# A Nanobody on the Charged Helical Face of a Superoxide Dismutase

The target is a superoxide dismutase from Pseudomonadota, and the binder is a nanobody (VHH). The site poses a mixed chemical problem. Most of it is helical surface, where small greasy patches of leucine, proline and alanine lie between basic side chains on one side and a cluster of acidic ones on the other. A binder has to cover the greasy parts while placing the right charge, or the right polar group, against each charged neighbor.

Structures and outcomes alike are computed, not measured: a structure prediction model's view of the interface stands in for an experiment. Whether any of these designs really binds is unknown.

Target sequence: MKTFVILTRRADGAAEHFKRLAKPEVLHVWQGFADGIVRAVHGLVAGPGAAFELESATFEEARDYIEALPYVRENLLHVQYCALKPFSDYEKLVSA

Starting nanobody: QVQLQESGGGLVQAGGSLRLSCAASGTTFTIIDDGWYRQAPGKEREFVAAIYLYDITLYADSVKGRFTISRDNAKNTVYLQMNSLKPEDTAVYYCAVVPRLSGSRGWYTYWGQGTQVTVSS

This is the structural model for those sequences.
Amino acid sequence: MKTFVILTRRADGAAEHFKRLAKPEVLHVWQGFADGIVRAVHGLVAGPGAAFELESATFEEARDYIEALPYVRENLLHVQYCALKPFSDYEKLVSA
Amino acid sequence: QVQLQESGGGLVQAGGSLRLSCAASGTTFTIIDDGWYRQAPGKEREFVAAIYLYDITLYADSVKGRFTISRDNAKNTVYLQMNSLKPEDTAVYYCAVVPRLSGSRGWYTYWGQGTQVTVSS
Repeated sequence: MKTFVILTRRADGAAEHFKRLAKPEVLHVWQGFADGIVRAVHGLVAGPGAAFELESATFEEARDYIEALPYVRENLLHVQYCALKPFSDYEKLVSA
Repeated sequence: QVQLQESGGGLVQAGGSLRLSCAASGTTFTIIDDGWYRQAPGKEREFVAAIYLYDITLYADSVKGRFTISRDNAKNTVYLQMNSLKPEDTAVYYCAVVPRLSGSRGWYTYWGQGTQVTVSS
């Protein structure tokens, strides 16, 4: 299943904590690509943050991955999950 | 499942040393992230040290130069060597492990129950 995740920087997060954890965060993302759970990561244009495209067997696997991110573990980010299903409304065009 | 056994805590005088151990047991797995956190009374849990793939290590500024994290992959055990201990290091120390298990929950974070470290002046 596919899950989109939006991560935004918390206002109360200390800048030195972001700097200290930057390399571990990137290594965690790299491992996510190597394991196939991370399909894409992009930065947000509107402000500090990132968007993840995840692929996993269950939603819980996607959540487990995100919760293990150093920035998330240290409560530096707001996290919004969007679990996705196939767009099935096109079937309305063929039902009799 | 993964079970964590922490040991090595106790009471020590300022300037002393302790070595914490966190042994992970269960089926065969590869540990992805491994780290130590601590929580003093009335404070939030804080990061202490972590070790990642390729033995890349990271330390909180408050412990850098005094604490050393290491692991023995043959024993699935992570160690925290704590030298030059200060009263400010007094806390419950927790081991956190992200094992790469086959099947579900391969990225789940497992937490130890904690071991008390008390540093007297």

## The starting interface

Residues are numbered sequentially along each chain. In the starting model, the binder's CDR2 lies over the greasy patch, with Tyr52 against target Pro24, Ile56 against Lys23 and Leu58 against Leu21. CDR3 covers the acidic side: Arg100 forms a salt bridge with target Asp35, Arg105 forms one with Asp64, and Trp107 spreads over His28, Gln31, Asp64 and Tyr65. One framework residue, Asp61, sits uncomfortably close to target Glu16, which has the same charge.

## The CDR2 edge and the CDR3 loop

The first round puts valine in place of Leu58 in CDR2 and tyrosine in place of Ser104 in CDR3. The pair is expected to be a stronger binder than the start, and both substitutions are carried forward. Ser104 only grazed target Glu61, whereas Tyr104 rests against Glu61 and Asp64 and hydrogen-bonds to Asp64. Val58 trades Leu21 for Arg20. A larger side chain that is still polar probably suits the acidic cluster, though the two changes were not tested apart.

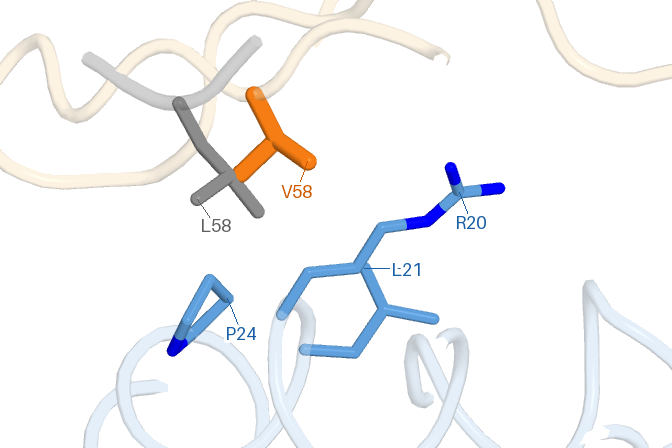
Valine in place of binder Leu58, near target Arg20, Leu21 and Pro24, with the old side chain in gray, the new one in orange and the target's residues in blue. Here and below, any dashes link polar atoms that lie close in one sampled model; the discussion ignores those that don't recur across predictions.

Next, tryptophan replaces Val98 in CDR3. The calculation favors this single substitution, which joins the best design so far. Val98 made only slight contact with target Ala68 and Arg73; Trp98 lies firmly against Arg73. Binder Asp33 also comes to rest on Arg73, and Phe47 on His17. The likely reason is size, since a broad aromatic ring covers more of the arginine than valine can.

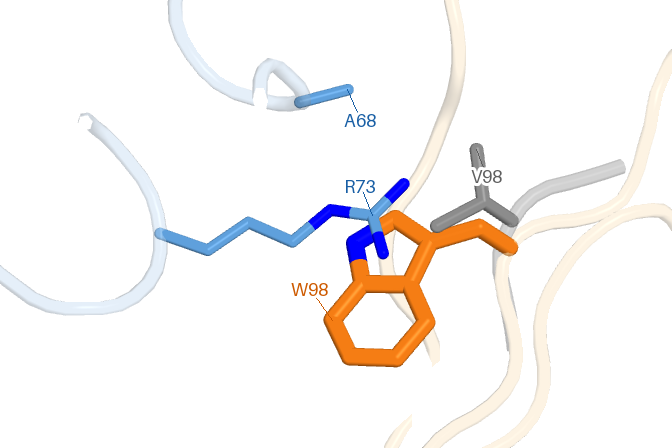
Tryptophan in place of binder Val98, with target Ala68 and Arg73.

The third round brings phenylalanine in place of Leu53 in CDR2 and phenylalanine in place of Tyr104. This version is expected to be a much weaker binder, so both positions revert. Leu53 had been nestled against target Leu27, His28 and Gln31, and Phe53 keeps only light contact with Leu27 and Gln31. Tyr104 had hydrogen bonds to Asp64 and to the backbone of Glu60, and Phe104 holds no lasting contact. Losing the hydroxyl group beside acidic residues may matter, but the pair cannot be split.

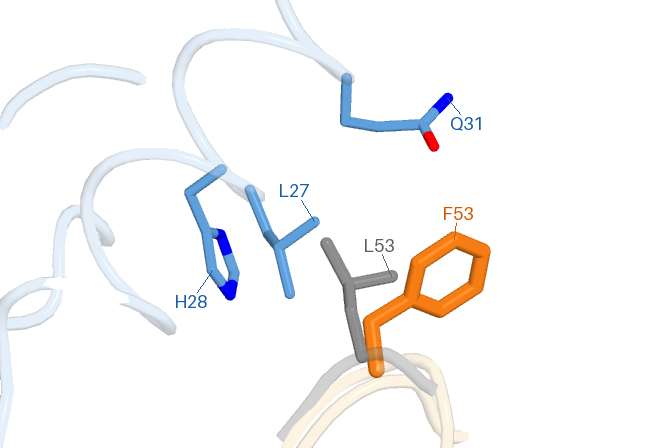
Phenylalanine in place of binder Leu53, with target Leu27, His28 and Gln31.

In the following round, proline replaces Ile56 in CDR2 and arginine replaces Tyr104. The calculation strongly disfavors the combination, and it is dropped. Ile56 had rested on target Pro24, and Tyr104 on Glu61 and Asp64. The model does not settle on a reliable placement for the variant, so its new contacts cannot be read, nor can the loss be assigned to either change.

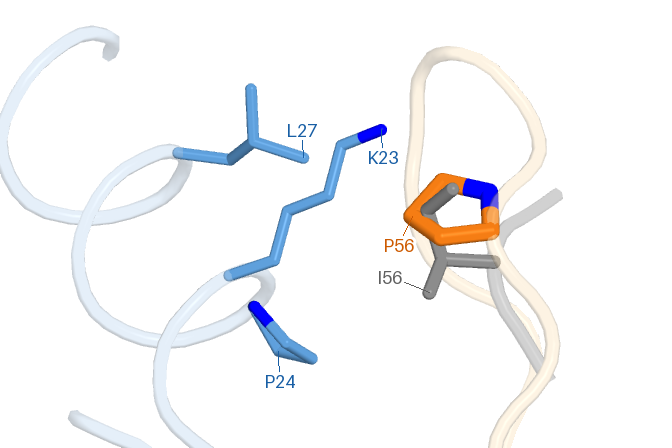
Proline in place of binder Ile56, with target Lys23, Pro24 and Leu27.

## CDR1 and the end of CDR3

Glutamine now replaces Ile32 in CDR1, together with valine in place of Tyr108 near the end of CDR3. The result is expected to be a stronger binder, and both substitutions are kept. The contacts do not explain why. Residue 32 has no lasting contact with the target before or after, and residue 108 merely brushes Asp64 in both versions. Elsewhere, Trp107 gains target Gln31 while Leu53 gives up His28.

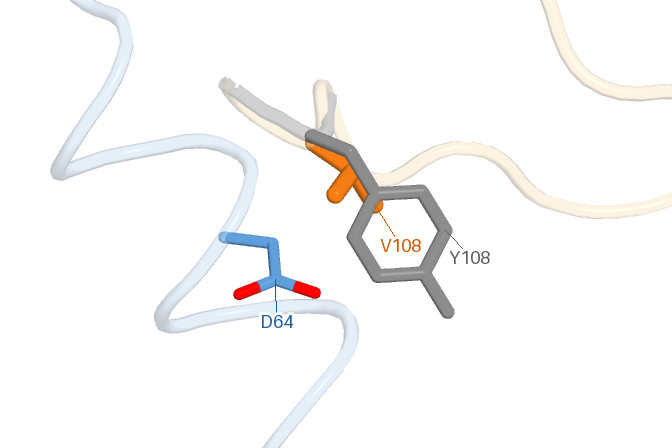
Valine in place of binder Tyr108, with target Asp64.

The next substitutions are valine in place of Trp98 and serine in place of Tyr104, which restore the starting residues at those two positions. Against the best design so far, this is predicted to be far weaker, and it is not kept. Val98 shifts from target Arg73 to Ala68, and Ser104 only skims Glu61, without the tyrosine's hydrogen bond to Asp64. The salt bridge between binder Asp33 and Arg73 also disappears. Both new side chains are smaller, which probably leaves the surface less well covered.

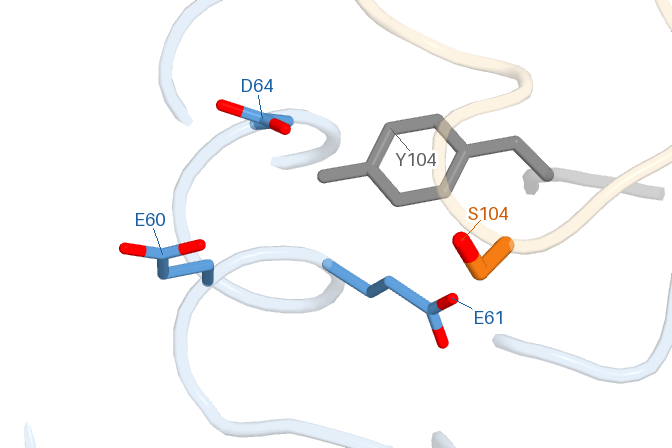
Serine in place of binder Tyr104, with target Glu60, Glu61 and Asp64.

## CDR2 and CDR1 over the greasy patch

Phenylalanine in place of Tyr52 is now combined with phenylalanine in place of Arg100 in CDR3. The outcome is a large predicted loss, and the best design so far stands. Tyr52 had covered target Leu21, Pro24 and Pro70, while Arg100 held its salt bridge with Asp35. In the variant the whole nanobody sits differently: Phe52 lies on Phe18 and Lys19, and Phe100 on Trp30. Phenylalanine cannot replace arginine's charge opposite Asp35, which may contribute, but the pair leaves the cause open.

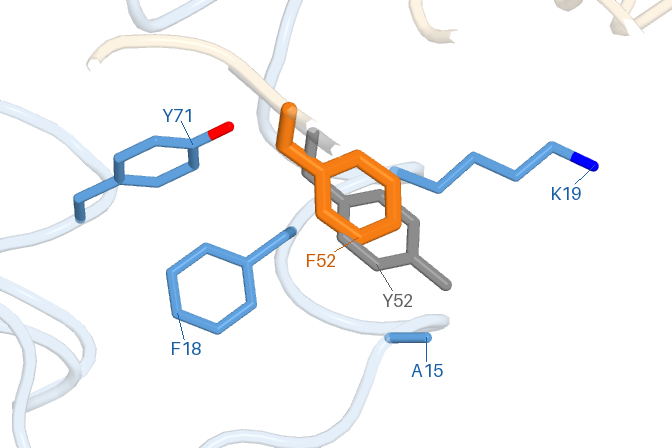
Phenylalanine in place of binder Tyr52, the old binder laid onto the new pose, with target Ala15, Phe18, Lys19 and Tyr71.

Then lysine replaces Tyr52, with phenylalanine in place of Tyr104. The calculation disfavors this pair by a wide margin, and neither change is retained. At stake are Tyr52's contacts with target Leu21, Pro24 and Pro70 and Tyr104's with Glu61 and Asp64. The variant has no dependable placement. Lysine is a poor chemical match for a greasy patch with basic residues nearby, a plausible part of the problem.

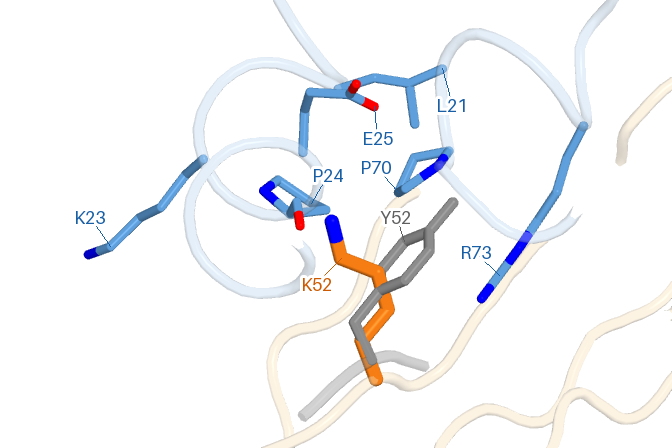
Lysine in place of binder Tyr52, the variant laid onto the earlier design's pose, with target Leu21, Lys23, Pro24, Glu25, Pro70 and Arg73.

Another round places histidine at Tyr52 and arginine at Tyr54, both in CDR2. It is expected to be a much weaker binder, and both tyrosines return. Tyr52 had its usual three greasy partners, and Tyr54 rested on target Leu27. No trustworthy pose emerges for the variant. Swapping two large aromatic rings for more polar side chains probably suits this patch badly, though the shares of the two are unknown.

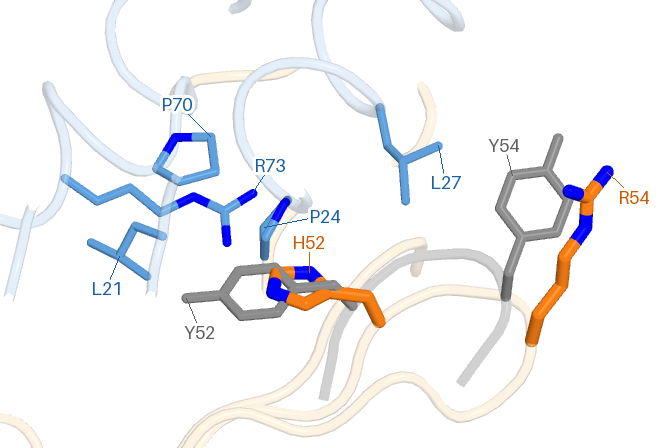
Histidine in place of binder Tyr52 and arginine in place of Tyr54, the variant laid onto the earlier design's pose, with target Leu21, Pro24, Leu27, Pro70 and Arg73.

Tyrosine in place of Asp33 in CDR1 comes next, paired with lysine in place of Leu53. The pair falls far behind the best design so far in the calculation and is set aside. Asp33 had formed a salt bridge with target Arg73, and Leu53 had rested on Gln31. The new pose is too uncertain to interpret. Tyrosine lacks the negative charge that paired with Arg73, a likely handicap, but the lysine may contribute as well.

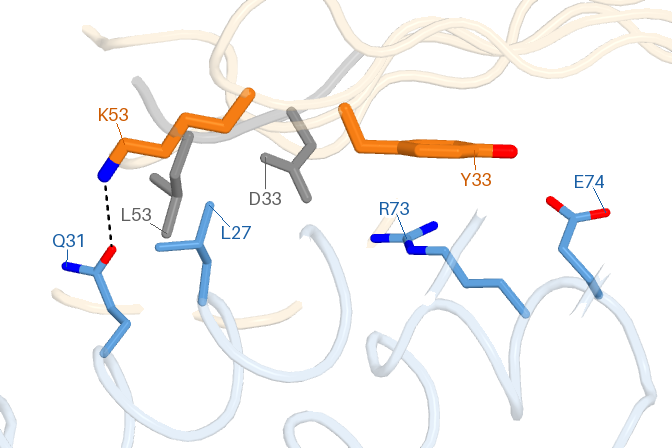
Tyrosine in place of binder Asp33 and lysine in place of Leu53, with target Leu27, Gln31, Arg73 and Glu74.

## The acidic cluster under CDR3, and Tyr52

Here valine replaces Tyr104 and glutamate replaces Arg105, both in CDR3. The variant is predicted to bind far more weakly, and both residues revert. Arg105 had been heavily engaged, with a salt bridge to target Glu61, side-chain hydrogen bonds to the backbones of Gly36 and Glu55, and packing against Asp35 and Ile37. The variant's placement is unreliable, but a glutamate facing this acidic cluster would be expected to repel it.

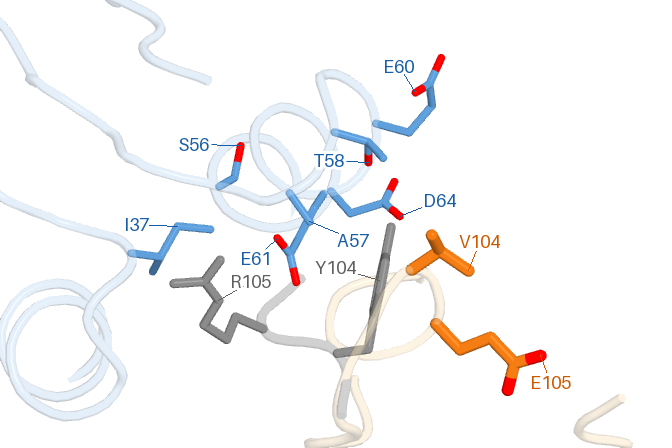
Valine in place of binder Tyr104 and glutamate in place of Arg105, the variant laid onto the earlier design's pose, with target Ile37, Ser56, Ala57, Thr58, Glu60, Glu61 and Asp64.

Asparagine in place of Tyr52 is tried alone. The calculation disfavors it heavily, and this time the loss belongs to one position. Tyrosine had covered target Leu21, Pro24 and Pro70; with asparagine, the model finds no placement it can stand behind. Asparagine is smaller and lacks an aromatic ring, so it probably covers the greasy patch poorly.

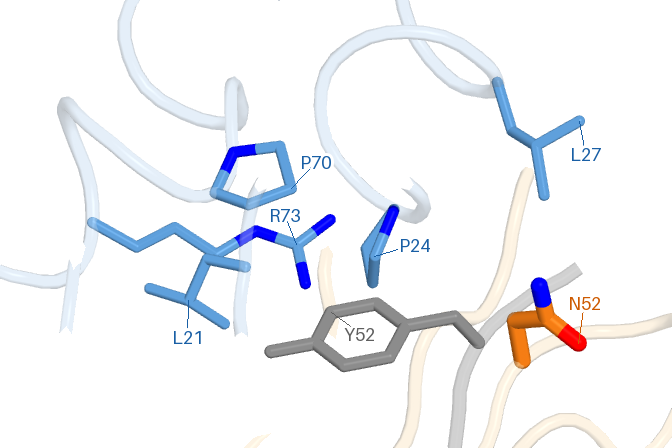
Asparagine in place of binder Tyr52, the variant laid onto the earlier design's pose, with target Leu21, Pro24, Leu27, Pro70 and Arg73.

The next round puts proline in place of Gly106 and valine in place of Trp107. It is expected to be a much weaker binder, and the glycine and tryptophan stay. Trp107 had spanned target His28, Gln31 and Ala68, and Val107 keeps no lasting contact. Pro106, like the glycine, touches the target only lightly. Nearby, Tyr104 loses its hydrogen bond to Asp64. The much smaller valine probably leaves a gap, though proline's effect remains unseparated.

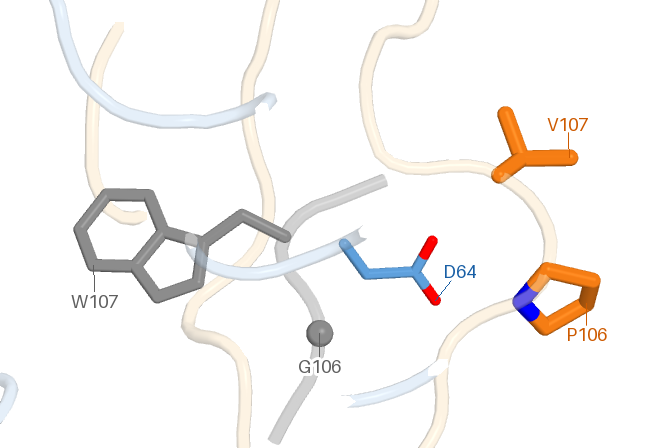
Valine in place of binder Trp107 and proline in place of Gly106, the old binder laid onto the new pose, with target Asp64.

Proline in place of Tyr104 then goes in with alanine in place of Gly106. Predicted binding drops sharply, and the best design so far is unchanged. Pro104 just reaches target Glu61 and loses the hydrogen bond to Asp64, while Ala106 gives up the glycine's faint contacts. Arg105 also lets go of Asp35 and the backbone of Gly36. Proline has no polar side chain to offer the acids, one possible reason.

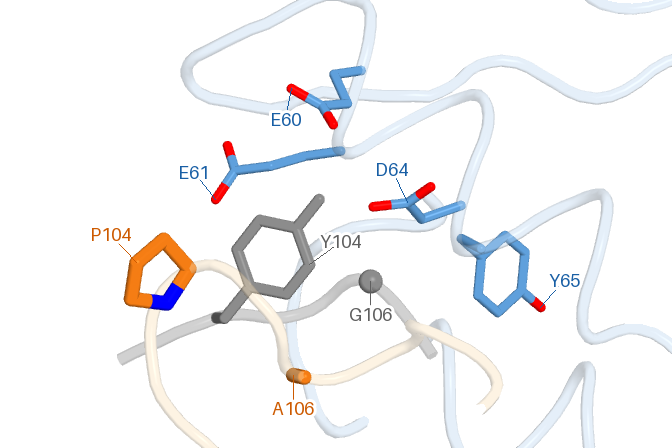
Proline in place of binder Tyr104 and alanine in place of Gly106, with target Glu60, Glu61, Asp64 and Tyr65.

In the round after that, phenylalanine stands in for Trp98 and glutamine for Gly106. This pair is strongly disfavored by the calculation and goes no further. Phe98 still lies against target Arg73, so that contact alone does not account for the loss. The visible damage is next door, where Tyr104 loses its hold on Glu61 and Asp64. Which substitution causes it is unclear.

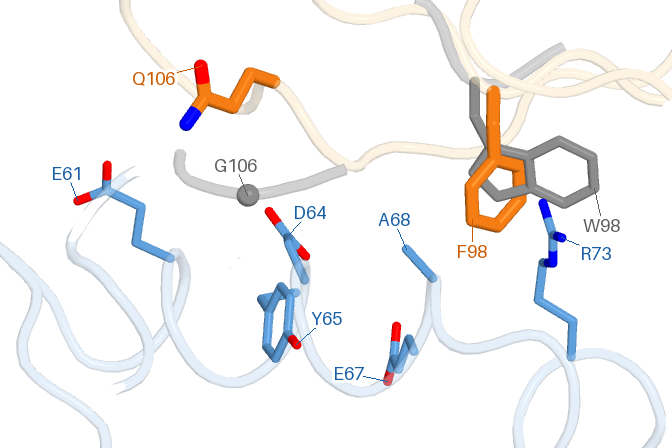
Phenylalanine in place of binder Trp98 and glutamine in place of Gly106, with target Glu61, Asp64, Tyr65, Glu67, Ala68 and Arg73.

Arginine in place of Tyr104 is now tested by itself. Despite its apparently suitable charge, it is expected to be a much weaker binder, and tyrosine is kept. Arg104 makes no lasting contact with the target, and Arg105 loses its hydrogen bond to the backbone of Gly36 as well as its own backbone's bond to Glu61. Opposite charge alone is evidently not enough for the model here.

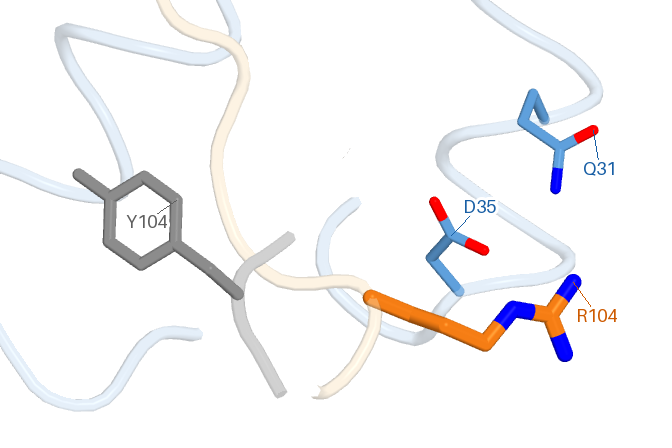
Arginine in place of binder Tyr104, the old binder laid onto the new pose, with target Gln31 and Asp35.

Valine in place of Trp98 returns, this time with valine in place of Pro99. The calculation places the pair far below the best design so far, and both residues revert. Val98 still touches target Arg73, and residue 99 makes no lasting contact in either version. Binder Asp33 no longer rests on Arg73, nor Leu53 on Gln31. Valine's smaller surface may contribute, but these contacts do not fully explain so large a drop.

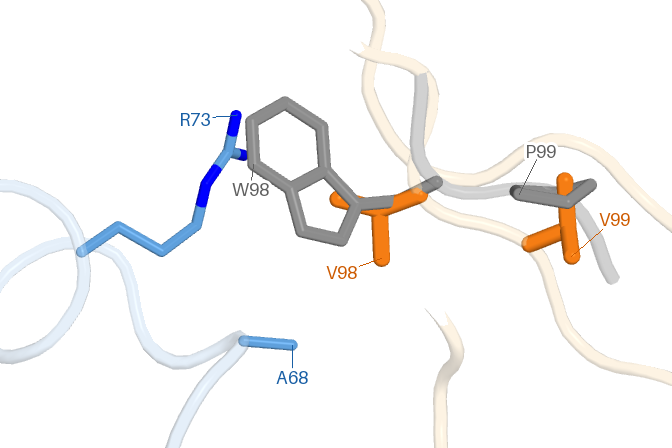
Valine in place of binder Trp98 and valine in place of Pro99, with target Ala68 and Arg73.

Next, tryptophan replaces Asp33 and aspartate replaces Ile56. The combination is predicted to be far weaker and is rejected. Asp33 had its salt bridge with target Arg73, and Ile56 had light contact with Lys23, Pro24 and Leu27. The variant's pose is not dependable. Removing the negative charge opposite Arg73 is a plausible cost, but the change at Ile56 clouds the reading.

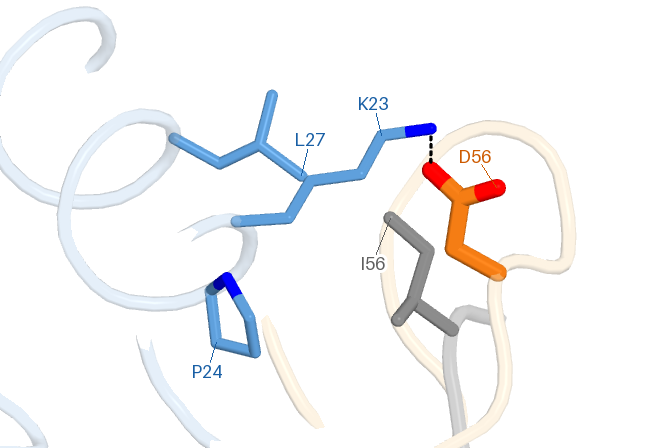
Aspartate in place of binder Ile56, with target Lys23, Pro24 and Leu27.

Glutamate in place of Tyr104 is also tried alone. It is heavily disfavored, and the tyrosine remains. Glu104 has no lasting contact, and Arg105 loses its packing on target Asp35 and Ile37 along with its backbone's hydrogen bond to Glu61. Like charges probably repel here, since the acidic residues that tyrosine had engaged now face another acid.

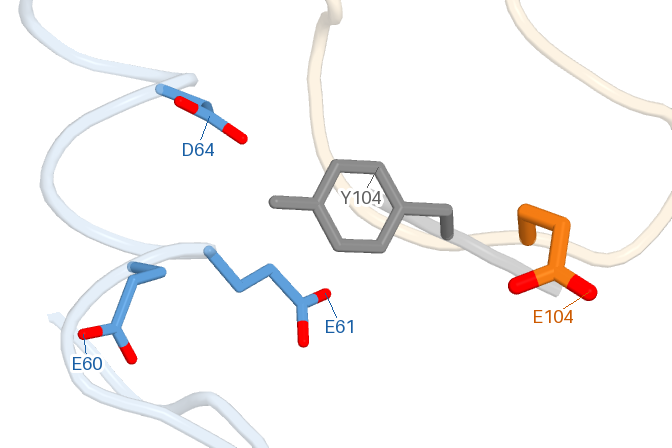
Glutamate in place of binder Tyr104, with target Glu60, Glu61 and Asp64.

## The whole interface

The best design overall is the one that emerged from the round with Gln32 and Val108. It also carries Val58, Trp98 and Tyr104, and it is predicted to bind far more strongly than the start. Its modelled interface is confident, and binder Asp61 now pairs with target Arg20.

Final nanobody: QVQLQESGGGLVQAGGSLRLSCAASGTTFTIQDDGWYRQAPGKEREFVAAIYLYDITVYADSVKGRFTISRDNAKNTVYLQMNSLKPEDTAVYYCAVWPRLSGYRGWVTYWGQGTQVTVSS

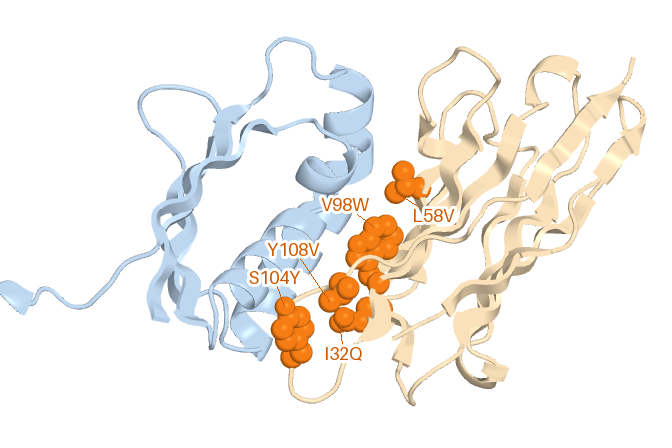
The whole final complex, with the target in pale blue, the binder in pale orange and the side chains that differ from the start as orange spheres.

## What this target wants from a binder

The predictions favor a division of labor. Over target Leu21, Pro24 and Pro70, they favor tyrosine at position 52. Asparagine fails there alone, and phenylalanine, lysine and histidine fail in company. Tyr54 and Leu53 extend this cover to Leu27 and Gln31, although changes to them were tested only in pairs.

Around target Arg73, the favored arrangement is a broad aromatic, Trp98, beside an acid, Asp33. The gain from tryptophan over valine was seen in isolation; the losses on replacing Trp98 or Asp33 always came with a second change.

Against the acidic cluster of Asp35, Glu61 and Asp64, the binder appears to need arginines at 100 and 105 and, between them, tyrosine at 104. Position 104 is the most thoroughly tested: arginine and glutamate each fail alone, and phenylalanine, serine, valine and proline fail in combination. It seems to call for an aromatic ring and a polar group together, not simply a charge. Trp107 supplies broad cover over His28, Gln31 and Ala68, and Gly106 beside it is best left alone, with the caution that neither was tested singly.

What to avoid, as far as the predictions go, is an acid facing the acidic cluster, a small or charged side chain in place of Tyr52, and the loss of the negative charge opposite Arg73. The benefit of Gln32 with Val108 is a reminder that some predicted gains have no visible explanation in the contacts.